# Designing a nanobody against an Enterobacterales acyl-CoA dehydrogenase

The target, an acyl-CoA dehydrogenase from Enterobacterales (possibly one domain of it): MKKIVLTLLLASSFTMAHAGEYVKRNGALSLLTGNGTAEFSINASHGNASGVCNMEGIAESVGAGTGQRNRWAFSDSSSACVAVISELKDGSVNVMTRSCENYCGVSAAGSMDGRYKKK

The starting nanobody, numbered sequentially like the target: QVQLVETGGGLVQPGGSLKLSCAASGSISNYLAMGWYRQAPGKQRELVATMKFKGKTYSEDSVKGRFTISRDNAKNTVYLQMNSLKPEDTAVYYCNAGSIVRGLENYWGQGTQVTVSS

A model of the two together, with the target as the first chain:
């Protein structure tokens, strides 16, 4: 009985995909999470400034930190860009980027960063 | 909290080689990226090469084929092997790391001078 329960727990390691839409001032984030990844899309700007950031990809789980439910990291193959997407315990999502300016118009650099709240 | 210690700079003739080392404090798993930037006198600091998480690498086109970034997990150290050095590679080389311990924070070493001169 106990071995069967442990085997069922290993078999139940399959996770369901979870989708969410999140917003901040002048920014939107879509997530589709499951199986250790987060497929994401970010659109953001600084508001009245010309230019926007658009970044999408697949981030990989890197283990939650303090105050977080989940944390994923993204890198591309064509630049030095890395990004961290952190789901906080209140259900909001924080985005931090490093060297991701190639996804942005010049005046929009940095606009993807920040805390996005679920719609 | 994060400490980055560079070694391996020096004077070398054109066509020579050097190997830079950057030892990091803490676990290497705390870093999404570790790598090298350089700054020549009167120029902006530029990326040279970076080792990203899961062993992914990126190098500037001007150094591809000549410079190789590598990592020793046991020593918590990232290396830059620089071959076929040219006078235009002369610069201060800085180790740089992106740590995820407190979000995504950017840390710099003090730099090591590389001089390529006859």
């Amino acid at each position: 009985m106990k071995k069967i329960v442990l085997t069922l727990l290993l078999a139940s390691s399959f996770t369901m995909a979870h989708a969410g839409e999140y917003v901040k001032r002048n920014g939107a984030l879509s997530l589709l999470t499951g199986n250790g990844t987060a497929e994401f899309s970010i659109n953001a700007s600084h508001g009245n400034a010309s230019g926007v950031c658009n970044m999408e990809g697949i981030a990989e789980s890197v283990g939650a930190g303090t105050g977080q439910r989940n944390r994923w990291a993204f890198s591309d193959s064509s630049s030095a860009c890395v990004a961290v997407i952190s789901e906080l315990k209140d259900g909001s999502v924080n985005v931090m980027t490093r060297s991701c300016e190639n996804y942005c118009g010049v005046s929009a650099a940095g606009s993807m960063d920040g805390r996005y709240k679920k719609k | 909290q994060v400490q980055l210690v560079e070694t391996g700079g020096g004077l070398v003739q054109p066509g020579g080689s050097l190997k830079l080392s950057c030892a990091a404090s803490g676990s290497i798993s705390n870093y999404l990226a570790m790598g090298w930037y350089r700054q020549a006198p009167g120029k902006q600091r530029e990326l040279v090469a970076t080792m990203k998480f899961k062993g992914k690498t990126y190098s500037e086109d001007s150094v591809k084929g000549r410079f190789t970034i590598s990592r020793d997990n046991a020593k918590n150290t990232v290396y830059l092997q620089m071959n076929s050095l040219k006078p235009e590679d002369t610069a201060v080389y800085y180790c740089n790391a992106g740590s995820i311990v407190r979000g995504l924070e950017n840390y710099w070493g003090q730099g090591t001078q590389v001089t390529v001169s006859s």

Every structure and outcome here comes from computation rather than measurement.

## K52->L

In the binder's CDR2, K52 forms a salt bridge with target D76, hydrogen-bonds to the backbone of D76 and S79, and rests against A80 and V82. Suppose it becomes leucine. What happens to binding?

Result: It is predicted to weaken sharply, and the candidate cannot be placed reliably on the target. Leucine keeps a greasy chain but lacks the charged tip, which suggests that lysine's polar bonds anchor the loop.

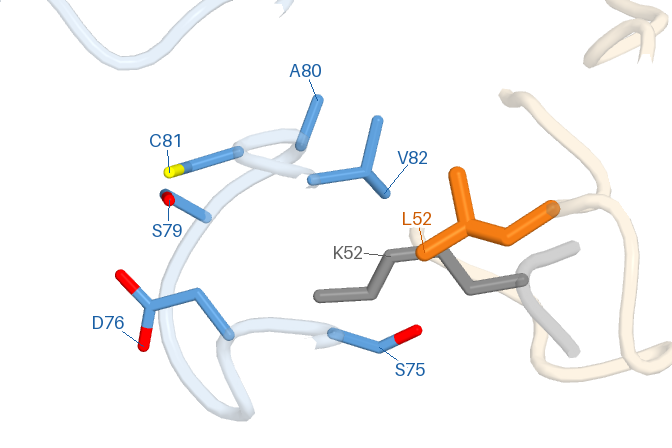
K52->L beside target D76, S79 and V82, with the old side chain gray, the new one orange and target residues blue. Dashes in these pictures mark polar contacts in a single prediction; the discussion ignores those that don't recur across predictions.

## L104->Y

The binder's L104, in CDR3, lies against target V84, M96, T97 and R98. Is binding preserved with tyrosine here?

Result: No, predicted binding is greatly reduced, and no convincing complex emerges. The rigid ring may be too bulky to lie against this strand surface.

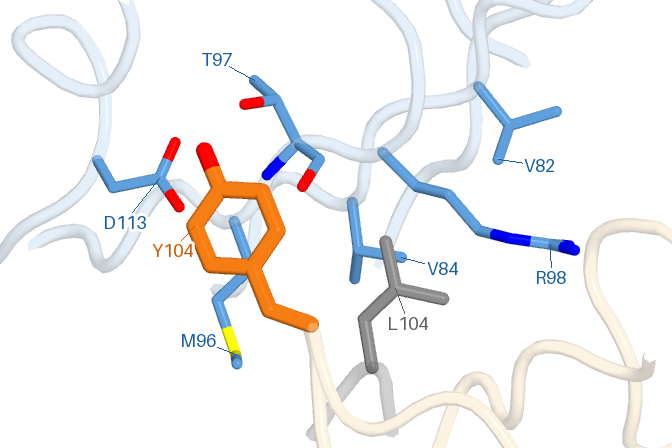
L104->Y laid onto the parent's pose, near target V84, M96, T97 and R98.

## A33->S

A33, in the binder's CDR1, only grazes target R98. True or false: serine here would cost some binding.

Result: True, the model expects a loss. Serine gains a hydrogen bond to target R98, but binder L32 loses target A73 and binder L104 loses target V84. The new bond apparently does not repay the lost nonpolar contact.

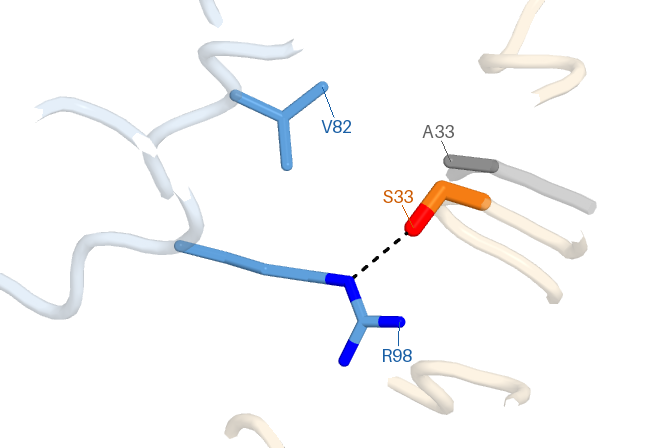
A33->S with target V82 and R98.

## L32->I

The neighboring CDR1 residue, L32, leans on target A73. What happens if it becomes its isomer, isoleucine?

Result: Binding is predicted to improve, and this candidate becomes the parent, the design on which further substitutions are made. I32 reaches target V62 and V82 as well as A73, so branching nearer the backbone seems to suit this hydrophobic patch. Binder A33 also settles against target R98, and binder K54 bonds to the backbone of target S61. The gain comes despite losing the K52 salt bridge and the contact of L104 with target V84.

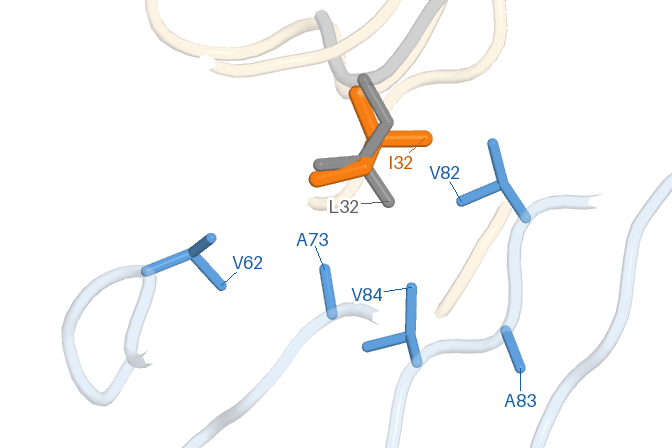
L32->I with target V62, A73 and V82.

## K56->Y

The binder's K56, in CDR2, forms a salt bridge with target E60. Does binding survive a change to tyrosine?

Result: Yes, predicted binding is essentially preserved, and the parent stays. Tyrosine hydrogen-bonds to target E60 and lies against E60 and S75, while binder K52 shifts its packing from S75 to A80. A hydrogen bond plus ring contact seems a fair trade for the charge pair.

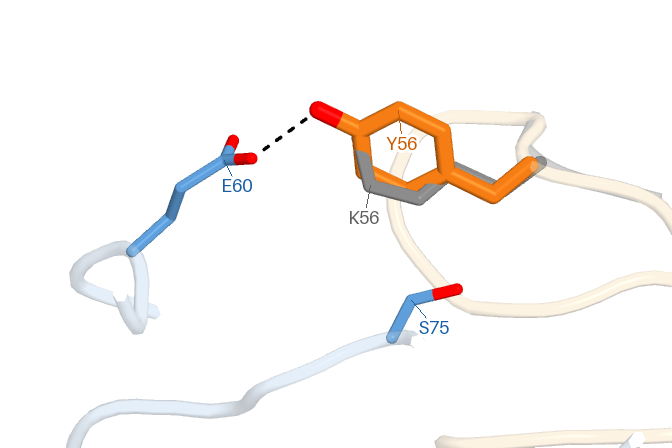
K56->Y with target E60 and S75.

## K54->R, K56->Y, G103->P and L104->N

In CDR2, K54 and K56 both pair with target E60, and K54 also bonds to the S61 backbone. In CDR3, G103 brushes target M96, while L104 rests on M96 and T97. True or false: these substitutions together cost binding.

Result: False; the candidate gains predicted binding and becomes the parent, carrying all four forward. R54 keeps lysine's bonds, and Y56 again engages target E60 and S75. P103 covers target V84 and M96 and makes a backbone hydrogen bond to R98, while N104 makes little contact. Binder I32 trades target A73 for V84, and binder I100 reaches target V62. Proline may stiffen the loop and take over leucine's packing role, but no single substitution can be credited.

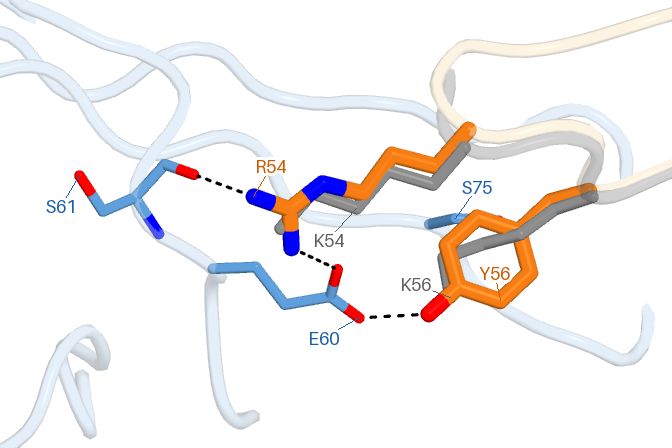
K54->R and K56->Y with target E60, S61 and S75.

## I32->A, F53->Y, Y56->W and E105->L

Binder I32 touches target V82 and V84, and F53 in CDR2 spans V62, A73, F74, S75 and V82. Y56 holds target E60 and S75, and the backbone of E105 in CDR3 bonds to target R98. What would these substitutions do?

Result: They would probably weaken binding severely. The binder shifts: A32 hardly reaches target V82, Y53 keeps only V62 and A73, W56 moves to S77, and L105 loses the backbone bond. Thinner coverage of the hydrophobic patch is a plausible cause, though the blame cannot be divided.

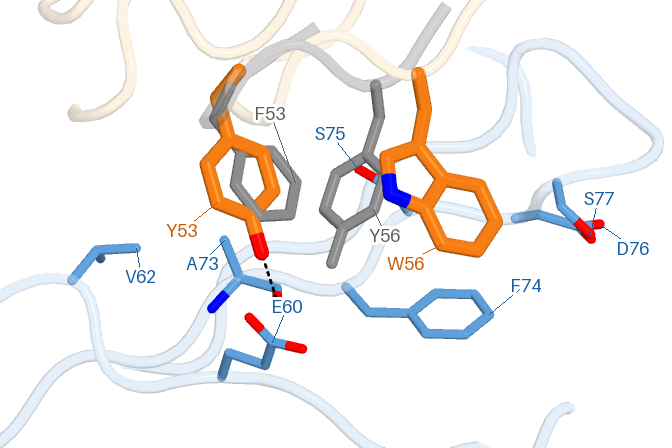
F53->Y and Y56->W with target E60, V62, A73, S75 and S77.

## I32->W

The parent's I32 sits against target V82 and V84. Is binding preserved with tryptophan?

Result: No, the prediction is much poorer. W32 touches target V62, R71 and V84, but binder I100 moves from V62 to V82 and V84, and binder P103 loses both V84 and its bond to target R98. The large ring appears to crowd CDR3 out of position.

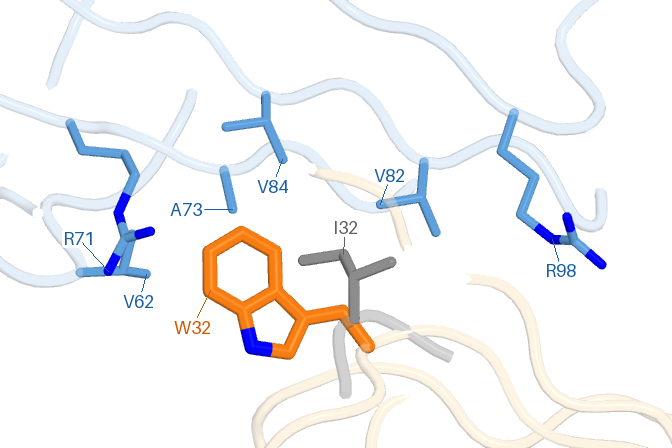
I32->W with target V62, R71, V82 and V84.

## T50->S, Y56->H, Y58->R and A97->S

In CDR2, T50 touches target A80, Y56 engages E60 and S75, and Y58 lies along the S78, S79 and A80 loop. Binder A97, in CDR3, skims target R98. True or false: this combination costs binding.

Result: True, the computed loss is large, with no dependable pose. Replacing both tyrosines may remove broad supporting surfaces, but the individual effects are unknown.

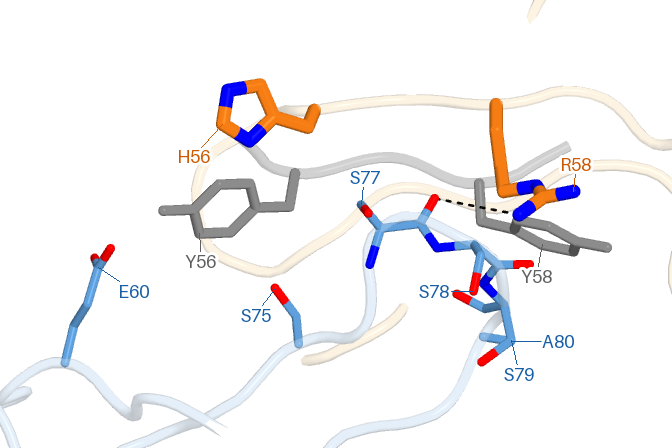
Y58->R and Y56->H with target E60, S75, S78, S79 and A80.

## T50->F, G98->E, I100->D and V101->Q

Binder T50 meets target A80. In CDR3, I100 rests on target V62 and R71, G98 is just within reach of target R98, and V101 brushes R71 and M96. How would binding respond?

Result: It is expected to fall steeply, and the model finds no trustworthy arrangement. Although acids might seem to complement the target's arginines, D100 would put a charge beside hydrophobic V62, and F50 may be too large. Any of the substitutions could contribute.

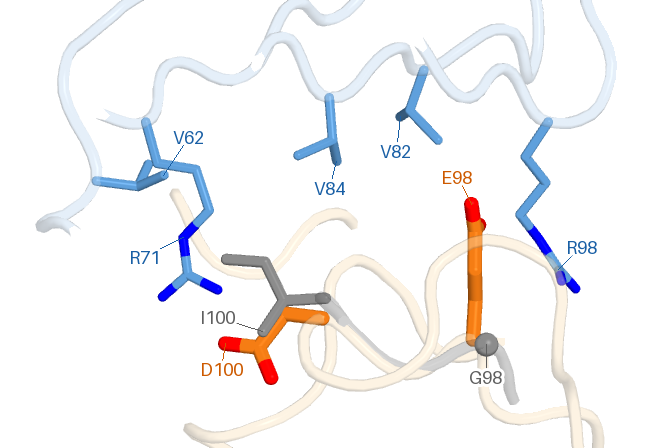
G98->E and I100->D laid onto the parent's pose, near target V62, R71 and R98.

## I100->F

Binder I100 contacts target V62 and R71. Is binding preserved with phenylalanine?

Result: Preserved and improved, according to the prediction, so F100 joins the parent. The ring packs only on target V62, and binder I32 loses V84. These contacts do not explain the gain, though a flat hydrophobic face may fit V62 better.

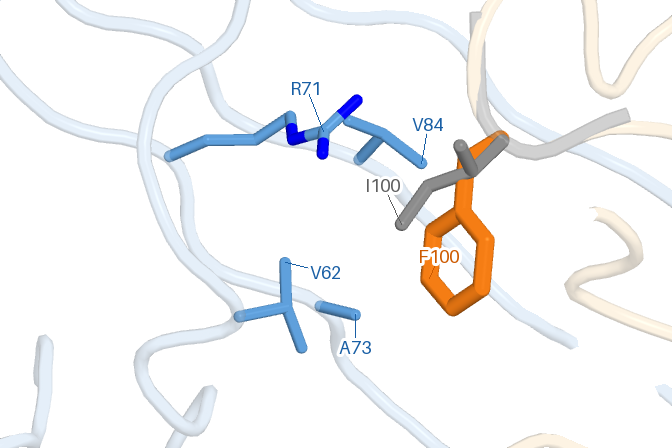
I100->F with target V62, R71, A73 and V84.

## I32->L, F53->Y, N96->P and G98->K

Binder I32 now touches target V82, and F53 covers V62, A73, F74 and S75. In CDR3, N96 hydrogen-bonds to target R98, which binder G98 grazes. True or false: these substitutions cost binding.

Result: True, predicted binding drops heavily, leaving no credible docking. Proline cannot make asparagine's side-chain bond, and lysine brings a like charge toward target R98. Both are possible causes, as are the changes over the hydrophobic patch.

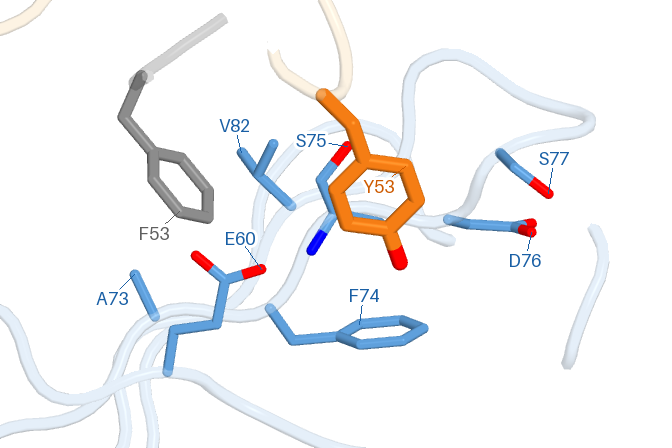
F53->Y laid onto the parent's pose, near target A73, F74 and S75.

## F53->L, R54->L, Y56->I and G98->A

Binder F53 covers target V62 and A73 through S75. R54 and Y56 both bond to target E60, R54 also holds the S61 backbone, and binder G98 lies near target R98. Suppose all become aliphatic. What follows?

Result: Binding would probably be far weaker. L53 keeps only target A73, L54 touches E60 and V62, I56 touches S75, and A98 meets target R98. Binder K52 loses its bond to target S75, and binder E105 its bond to R98. Target E60 is left without its polar partners, which nonpolar contact seems unable to replace.

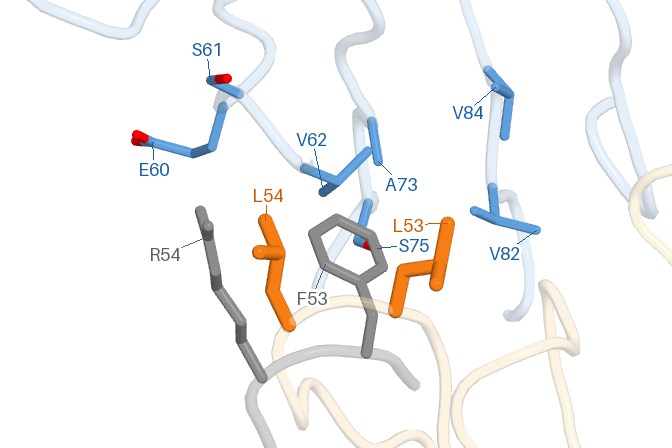
F53->L and R54->L with target E60, S61, V62 and A73.

## Y58->L

Binder Y58 lies along target S78, S79 and A80. Does leucine preserve binding?

Result: No, the modelled loss is large, and the binder has no reliable placement. This lone substitution suggests that the target loop needs tyrosine's broad ring, and perhaps its hydroxyl, rather than just a hydrophobic neighbor.

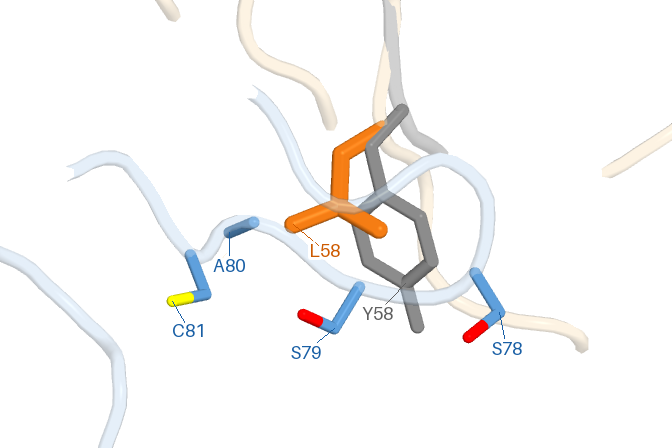
Y58->L laid onto the parent's pose, near target S78, S79 and A80.

## K52->M, R54->T, Y56->D and A97->G

Binder K52 hydrogen-bonds to target S75 and the backbone of D76 and S79, and packs on A80 and V82. R54 and Y56 hold target E60, while binder A97 skims target R98. True or false: this set costs binding.

Result: True, much of the predicted binding is lost. M52 touches target S75 and V82 without hydrogen bonds, and T54, D56 and G97 make only glancing contact. As with leucine at 52, the missing amine probably matters, and D56 may also be repelled by target E60.

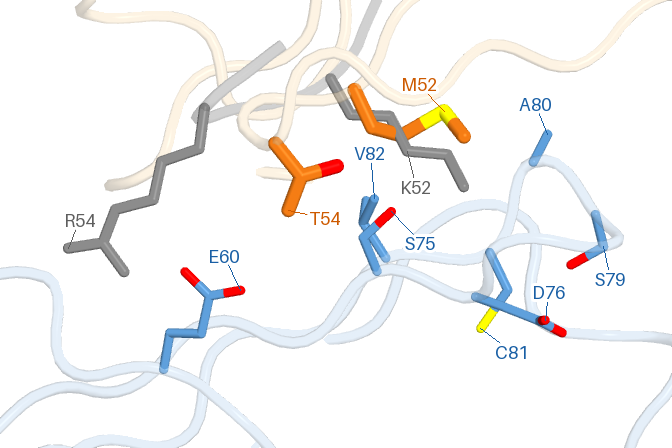
K52->M and R54->T with target E60, S75, D76, S79 and V82.

## F53->L, R54->K, Y58->E and A97->Q

Binder F53 covers the patch around target A73, R54 holds E60 and S61, Y58 lines S78 through A80, and binder A97 barely meets target R98. What would happen with these substitutions?

Result: Binding would likely weaken greatly, and no pose is convincing. Lysine at 54 served earlier parents, so the loss of the rings at 53 and 58 is more suspect, although bulk at 97 could also matter.

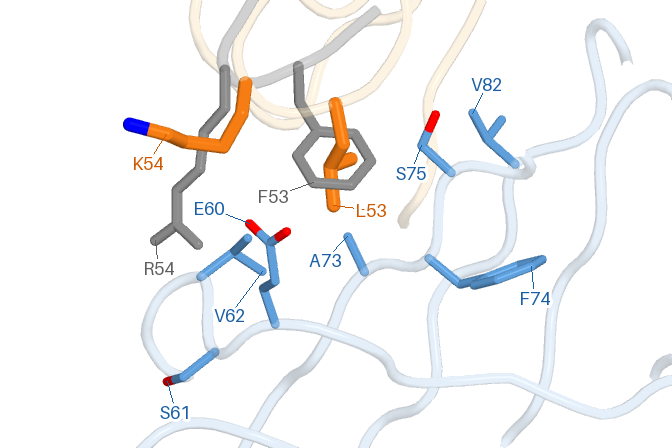
R54->K and F53->L laid onto the parent's pose, near target E60, S61, A73 and F74.

## The final design

The best design carries L32->I, K54->R, K56->Y, I100->F, G103->P and L104->N. It has a confidently modelled interface and is predicted to bind far better than the start.

Its sequence: QVQLVETGGGLVQPGGSLKLSCAASGSISNYIAMGWYRQAPGKQRELVATMKFRGYTYSEDSVKGRFTISRDNAKNTVYLQMNSLKPEDTAVYYCNAGSFVRPNENYWGQGTQVTVSS

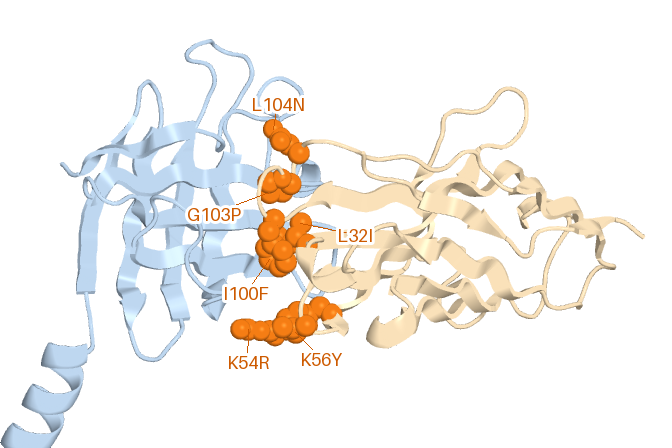
The final complex, with the target pale blue, the binder pale orange and side chains that differ from the start as orange spheres.

## What this target wants

The predictions favor a binder anchored by CDR2. Lysine at 52 supplies hydrogen bonds to the target's S75 to S79 stretch, and tyrosine at 58 lines S78 through A80. Replacing either alone with leucine is very costly. Target E60 favors polar partners: a positive side chain at binder 54, and tyrosine or lysine at 56.

The target's hydrophobic patch of V62, A73, V82 and V84 favors well-fitted nonpolar groups: isoleucine at binder 32 and phenylalanine at 100, each supported by a single substitution, along with phenylalanine at 53 and proline at 103, whose support comes only from combinations. Target R98 takes hydrogen bonds from binder N96 and N106 and the backbone at 103 and 105.

The predictions argue against bulky rings at binder 32 or 104, serine at 33, and, less directly, new charges in CDR3 or stripping E60 of its partners. An added contact seems to help only when the neighboring loops keep their fit.